Side-chain changes in a minibinder against a bacterial peptidase A2 protein

The target was a bacterial peptidase A2 domain-containing protein, possibly a single domain of a longer chain. Its site comprised a short helix, the following loop and neighbouring strands. Every effect on binding described here, like every structure, was computed rather than measured.

Target sequence: MTDSLISNKPYEKKSGVACFAPYVSVIISALSGSSQEKALFDARIDTGADITCIPKIYANKLGPLIIGNPLTVRGHDGKITRVWTYRMNIAIMGYPNSDRLKTYHPERGVLLTDSNMGLIGMDIIGECSRLSFDSVLKEFFIEC

Starting binder, 64 residues: MSFFYDEKTGIFFFIEEDGDKVKAYILYDNKFYVVEIDPDREVIISAEDGKLRVRYVDGEEIEL

Backbone model:
């Protein structure tokens, strides 16, 4: 059942980021089947993120999005707030086979962020059968 | 507070809680709208034929 999506992909050092990190190329689109609008960007694999976060600069290009149910988030000050989620398709581009796409429809939607850095969180990674980080080679693997 | 700009339609909106109510504050075509939304329902804010539309995914449309 496992299928290699990412094999031996080197970490990258993005501008404005201090360290090499595992990035995947992603294509996002609205859920409406009639939309042709897409955005392509690199997002960081982040096992510490519960929910995938998409930069607004890319989400803004898709046309109308379904505004999903809000999430309740407790801040470090203990204050409970609602954050809104947005439904979208997220396709992860394979490596080294960039013609391969694996498309996800996060069940609870995604968060939008003012940051330029997108995060692929456990809501997507948790559907993969294996995620491996090689600290010596600075490479990573994703099997689905 | 959640801000969103839809480049394809020119709609700018943010959603804010006001006590027990949730409101979308929408700027479109130099007009400003305040619309109460049900946070338990999925909603789409769009423009069709140059007119702002706010509707729930289940098909109910909110009158503006």
């Amino acid at each position: 059942m496992t299928d290699s999506l990412i094999s031996n992909k080197p970490y990258e050092k993005k501008s404005g980021v201090a360290c090499f990190a595992p990035y995947v190329s992603v294509i996002i689109s609205a859920l409406s089947g009639s939309s042709q609008e897409k955005a392509l960007f690199d997002a960081r694999i982040d096992t510490g993120a519960d929910i995938t976060c998409i930069p607004k600069i890319y989400a803004n290009k898709l046309g109308p999005l379904i505004i999903g149910n809000p999430l309740t988030v407790r801040g470090h000050d203990g204050k409970i707030t609602r954050v809104w989620t947005y439904r979208m398709n997220i396709a992860i581009m394979g490596y080294p086979n960039s013609d391969r796409l694996k498309t996800y429809h996060p069940e609870r939607g995604v968060l939008l962020t003012d940051s330029n850095m997108g995060l692929i969180g456990m809501d997507i990674i948790g559907e993969c059968s294996r995620l491996s980080f090689d600290s010596v080679l600075k490479e990573f693997f994703i099997e689905c | 507070m959640s801000f969103f700009y839809d480049e394809k339609t020119g709609i700018f909106f943010f959603i804010e809680e006001d006590g027990d109510k949730v409101k979308a504050y929408i700027l479109y075509d130099n007009k400003f709208y305040v619309v109460e939304i049900d946070p338990d329902r999925e909603v789409i804010i769009s423009a069709e034929d140059g007119k702002l539309r706010v509707r729930y995914v289940d098909g109910e449309e909110i009158e503006l």

In the starting model, the binder's Val43 paired backbone to backbone with target Ile67, and its Glu7 did likewise with target Asn60. Hydrophobic side chains covered target Leu65, Ile66, Ile67 and Trp84, with salt bridges around them. This design served as the current lead at the outset.

Trial 1 combined F4Y and E42L, and predicted binding was far weaker. Binder Phe4 had rested against target Ala59, Leu65 and Leu112, while Glu42 had formed a salt bridge with target Arg87. The variant could not be placed reliably; either a hydroxyl in a nonpolar patch or the missing charge might have been responsible.

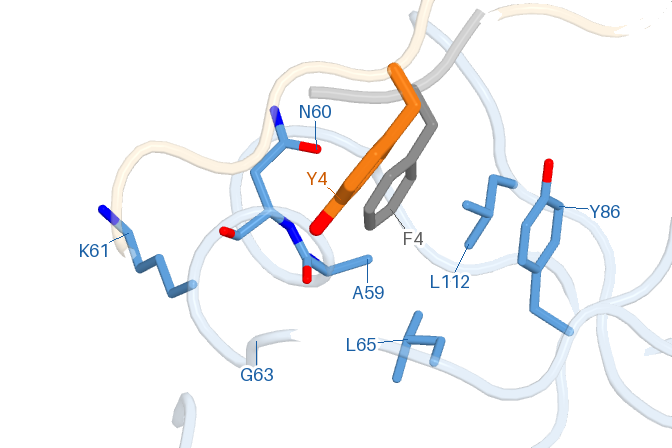
F4Y laid onto the earlier pose near target Ala59, Leu65 and Leu112, with the old side chain gray, the new one orange and target residues blue. Here and below, any dashes link polar atoms that lie close in one sampled model; some don't hold up in repeat predictions, and the text doesn't count them.

Trial 2, D6T with E7W, gave a large predicted loss. Binder Asp6 had touched target Gly63, and Glu7 had engaged target Asn60 and Lys61. No convincing complex emerged. Tryptophan could not supply the salt bridge to Lys61, a plausible cost, although neither change was tested alone.

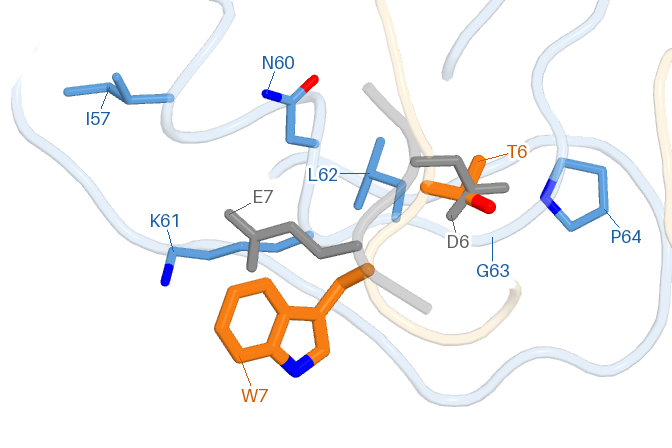
D6T and E7W near target Asn60, Lys61 and Gly63.

In trial 3, E17Q made a poorer predicted binder. The salt bridge from binder Glu17 to target Arg82 became a neutral hydrogen bond, and binder Lys8 lost contact with target Lys61. The amide probably offered less attraction than the carboxylate had.

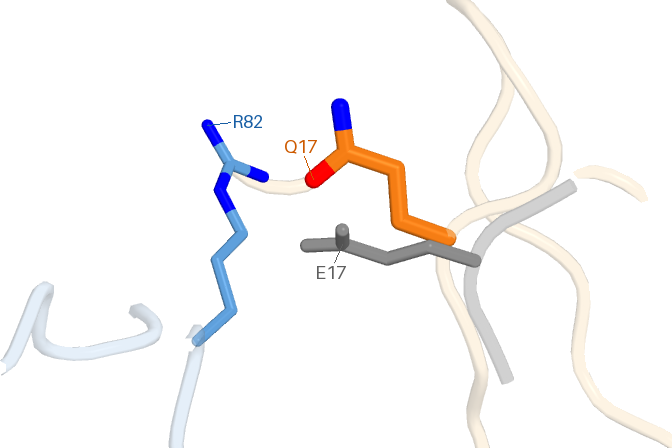
E17Q beside target Arg82.

Trial 4 introduced F3Y, F4L and I15R, which were computed to be highly unfavorable. Binder Ile15 had lain against target Ile67 and Trp84, a greasy surface likely to suit arginine poorly. With no dependable pose, that explanation could not be separated from the two changes near the target helix.

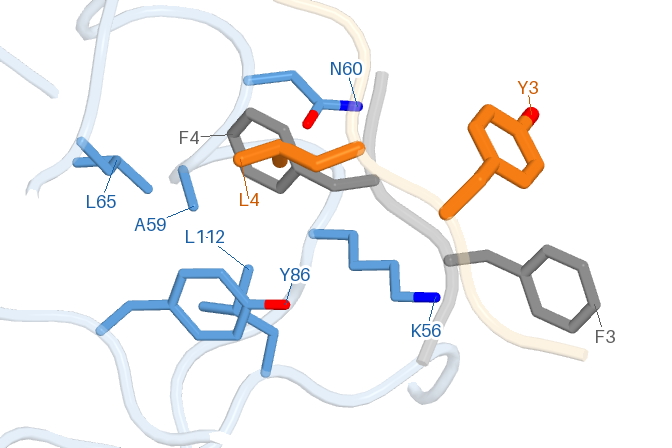
F3Y and F4L near target Lys56, Ala59, Leu65 and Leu112.

Trial 5 paired I15V with E42H and was predicted to impair binding severely. The binder's position became uncertain. Valine may have covered target Ile67 and Trp84 less fully, and a largely neutral histidine would not replace the salt bridge to target Arg87.

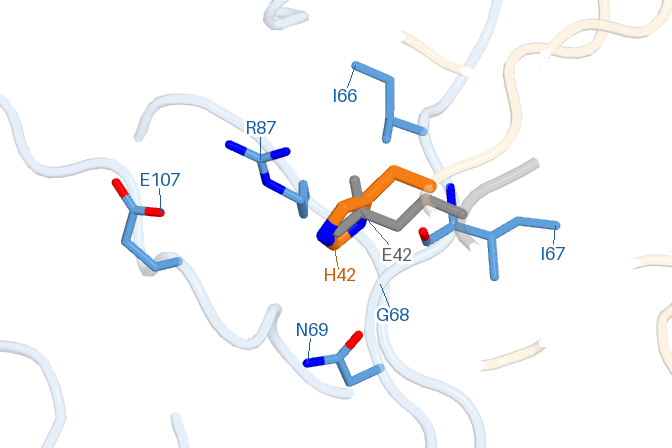
E42H near target Ile66, Gly68 and Arg87.

Trial 6 made E42R alone, a large predicted loss. Binder Glu42 had lain along target Ile66 and Gly68 while pairing with Arg87. Arginine yielded no trustworthy pose, presumably because it set one positive charge against another.

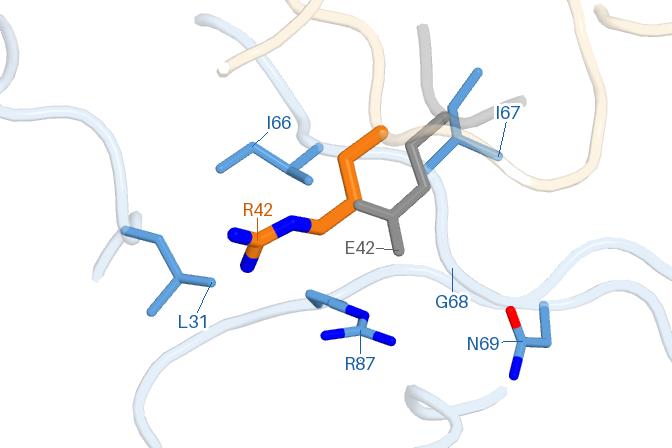
E42R near target Ile66, Gly68 and Arg87.

In trial 7, D6Q left predicted binding about the same. The longer side chain met target Pro64 instead of Gly63, and binder Phe4 gained contact with target Asn60. The charge seemed dispensable, but the change was not kept.

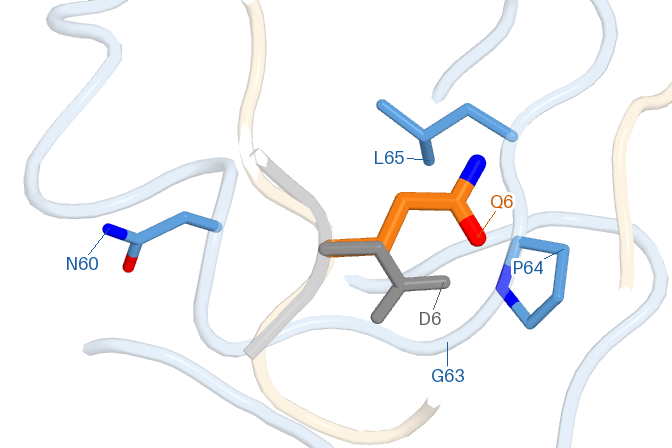
D6Q beside target Gly63 and Pro64.

Trial 8 combined F3L, F4L and V22I, and predicted binding was weaker. Binder residue 3 lost its backbone hydrogen bond to target Lys56. Binder Leu4 kept target Leu112 but exchanged Ala59 and Leu65 for Lys56 and Tyr86, while Ile22 still met target Trp84 and Lys8 left target Lys61. Leucine may have filled the patch less well than a ring, though its share was not isolated.

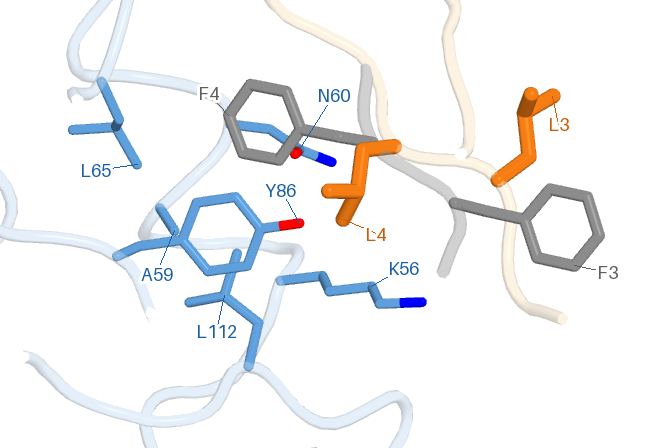
F3L and F4L near target Lys56, Tyr86 and Leu112.

Trial 9, F4N, was computed to be unfavorable. Binder Asn4 hydrogen-bonded to target Tyr86 but gave up the packing against Ala59, Leu65 and Leu112, and binder Lys8 again left target Lys61. A polar bond apparently did not repay the lost hydrophobic burial.

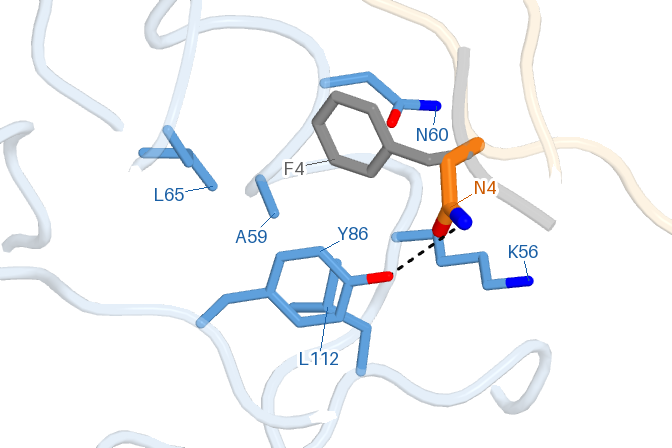
F4N among target Ala59, Leu65, Tyr86 and Leu112.

Trial 10 brought together Y5F, E17D and I45A, giving a much poorer predicted binder. No reliable arrangement was found. Binder Tyr5 had only grazed target Asn60, so likelier causes were a shorter acid reaching for target Arg82, or alanine uncovering target Ile67.

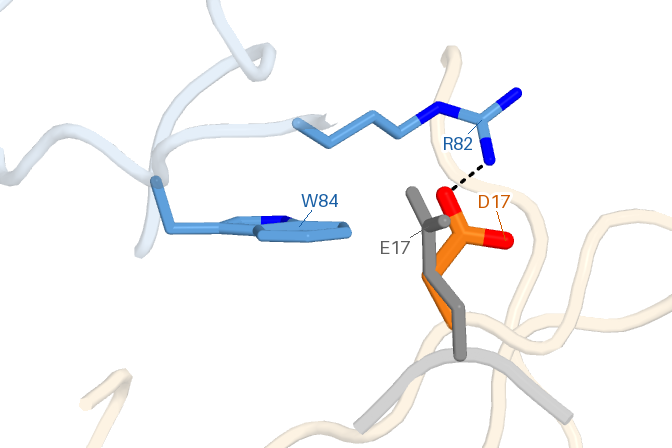
E17D near target Arg82 and Trp84.

In trial 11, D6E was computed to be roughly neutral. Binder Glu6 shifted to target Pro64, and Phe4 and Glu7 gained packing on the target helix, but binder Lys8 and Thr9 lost contacts. These effects may have cancelled, and the starting design remained the current lead.

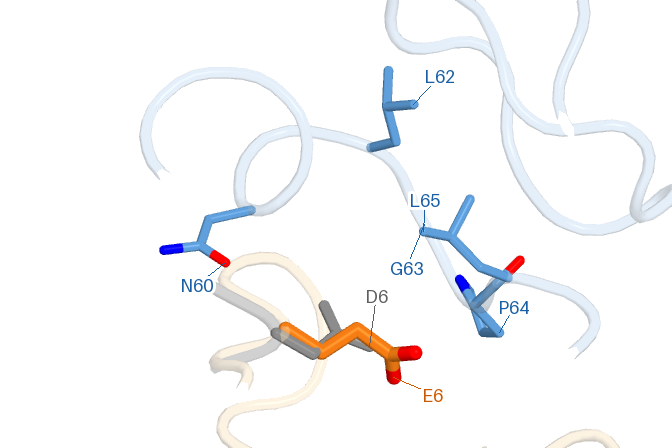
D6E beside target Gly63 and Pro64.

Trial 12, F13Y with V43L, was predicted to improve binding. Both new side chains still leaned on target Ile67, and binder Leu43 preserved the backbone pairing. Slightly larger residues may have fitted more snugly, but the contacts did not show which mattered. Both entered the current lead.

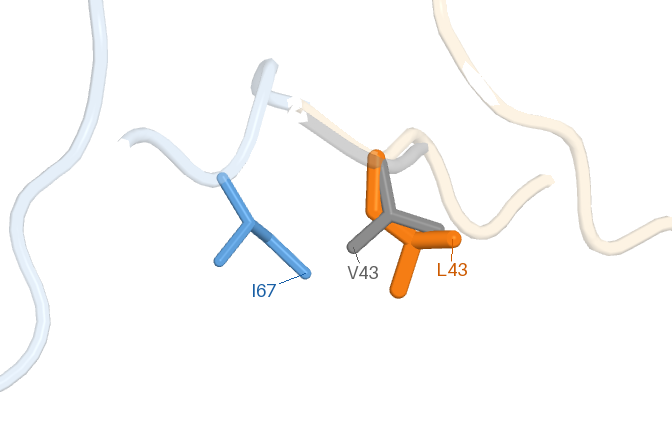
V43L beside target Ile67.

Trial 13 added F14K, E17Q and S46D, for a predicted gain. Binder residue 14 had no persistent target contact before or after, Gln17 replaced the salt bridge to target Arg82 with a hydrogen bond, and Asp46 stayed against target Pro64. Elsewhere, binder Ser2 gained a backbone hydrogen bond to target Lys56, and Pro39 left target Trp84. Since E17Q alone had been unfavorable, its companions or the altered background probably compensated. All three were carried forward.

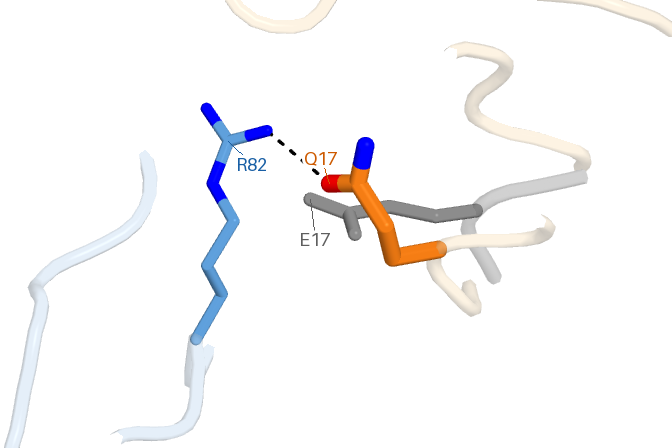
E17Q with target Arg82.

Trial 14 combined S2E, Y5F and I15P, and predicted binding was far weaker. Binder Ser2 had hydrogen-bonded to target Lys56 and Asp114, and glutamate might have been repelled by that aspartate. Proline could also have distorted the binder strand facing target Ile67 and Trp84. The variant had no credible pose to settle the matter.

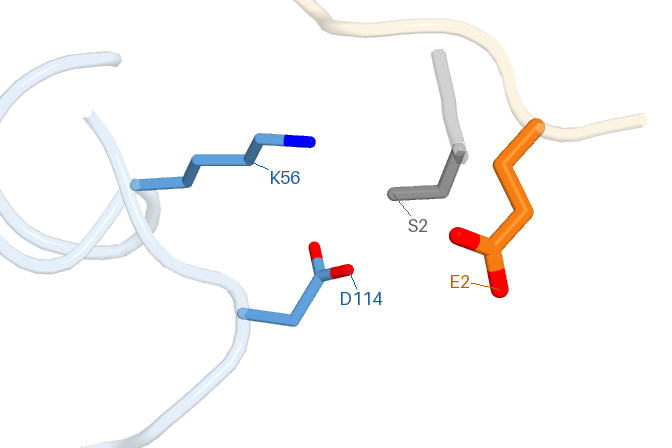
S2E laid onto the earlier pose near target Lys56 and Asp114.

In trial 15, F12K made a better predicted binder. Neither side chain held a steady contact with the target, so the interface did not explain the result; an effect on the binder's own fold or surface was possible. The change joined the current lead.

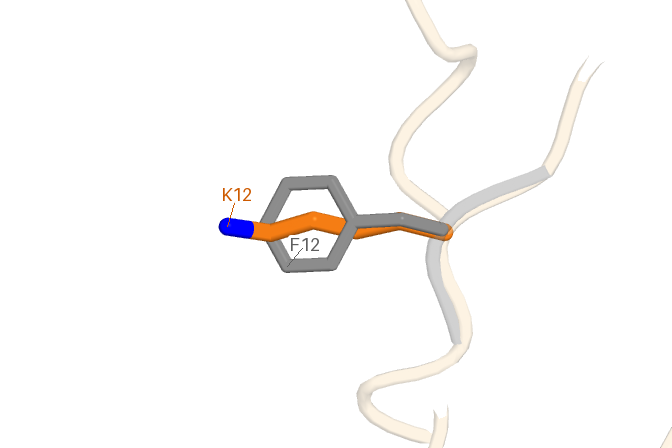
F12K, with no target residue close enough to be drawn.

Trial 16 applied E42R to this background and gave a large predicted loss. As in trial 6, the complex became uncertain, consistent with a continuing need for an acid opposite target Arg87.

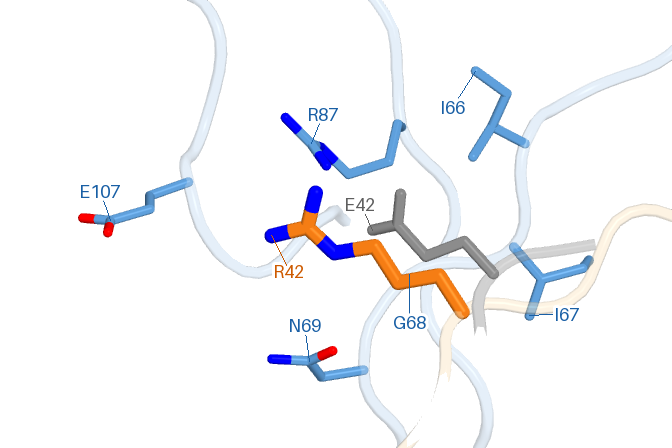
E42R near target Ile66, Asn69 and Arg87.

The best design was that of trial 15, carrying F12K, F13Y, F14K, E17Q, V43L and S46D. It was a far better predicted binder than the start, with a confidently modelled interface.

Final sequence: MSFFYDEKTGIKYKIEQDGDKVKAYILYDNKFYVVEIDPDRELIIDAEDGKLRVRYVDGEEIEL

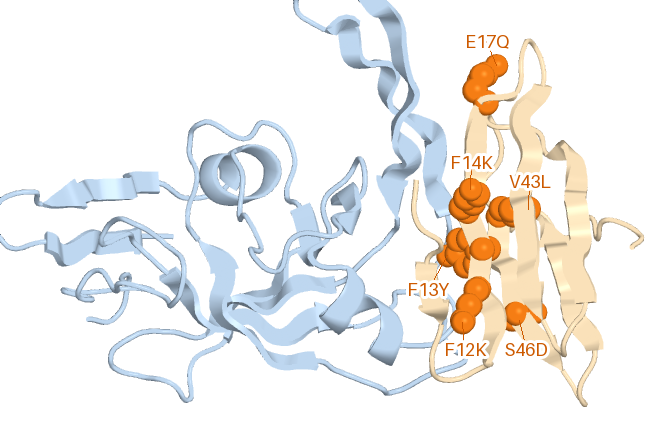
The final complex, with the target pale blue, the binder pale orange and side chains that differ from the start as orange spheres.

Taken together, the predictions favored a binder that paired its backbone with target Ile67 and surrounded that residue with sizeable aliphatic or aromatic side chains, here Tyr13, Ile15, Leu43 and Ile45. They favored phenylalanine at binder position 4, against target Ala59, Leu65 and Leu112, and most clearly glutamate at 42, facing target Arg87. Binder Glu7 appeared well matched to target Asn60 and Lys61, though it was never changed alone. Opposite target Arg82, glutamate at 17 was preferred in isolation, while glutamine was tolerated in combination.

Binder position 6 accepted longer polar residues, and lysine was favored over phenylalanine at 12, outside the interface. The predictions argued against a positive charge at 42 or a small polar residue at 4 and, less certainly because those changes came in groups, against shrinking the isoleucines at 15 and 45 or putting a charge or proline at 15.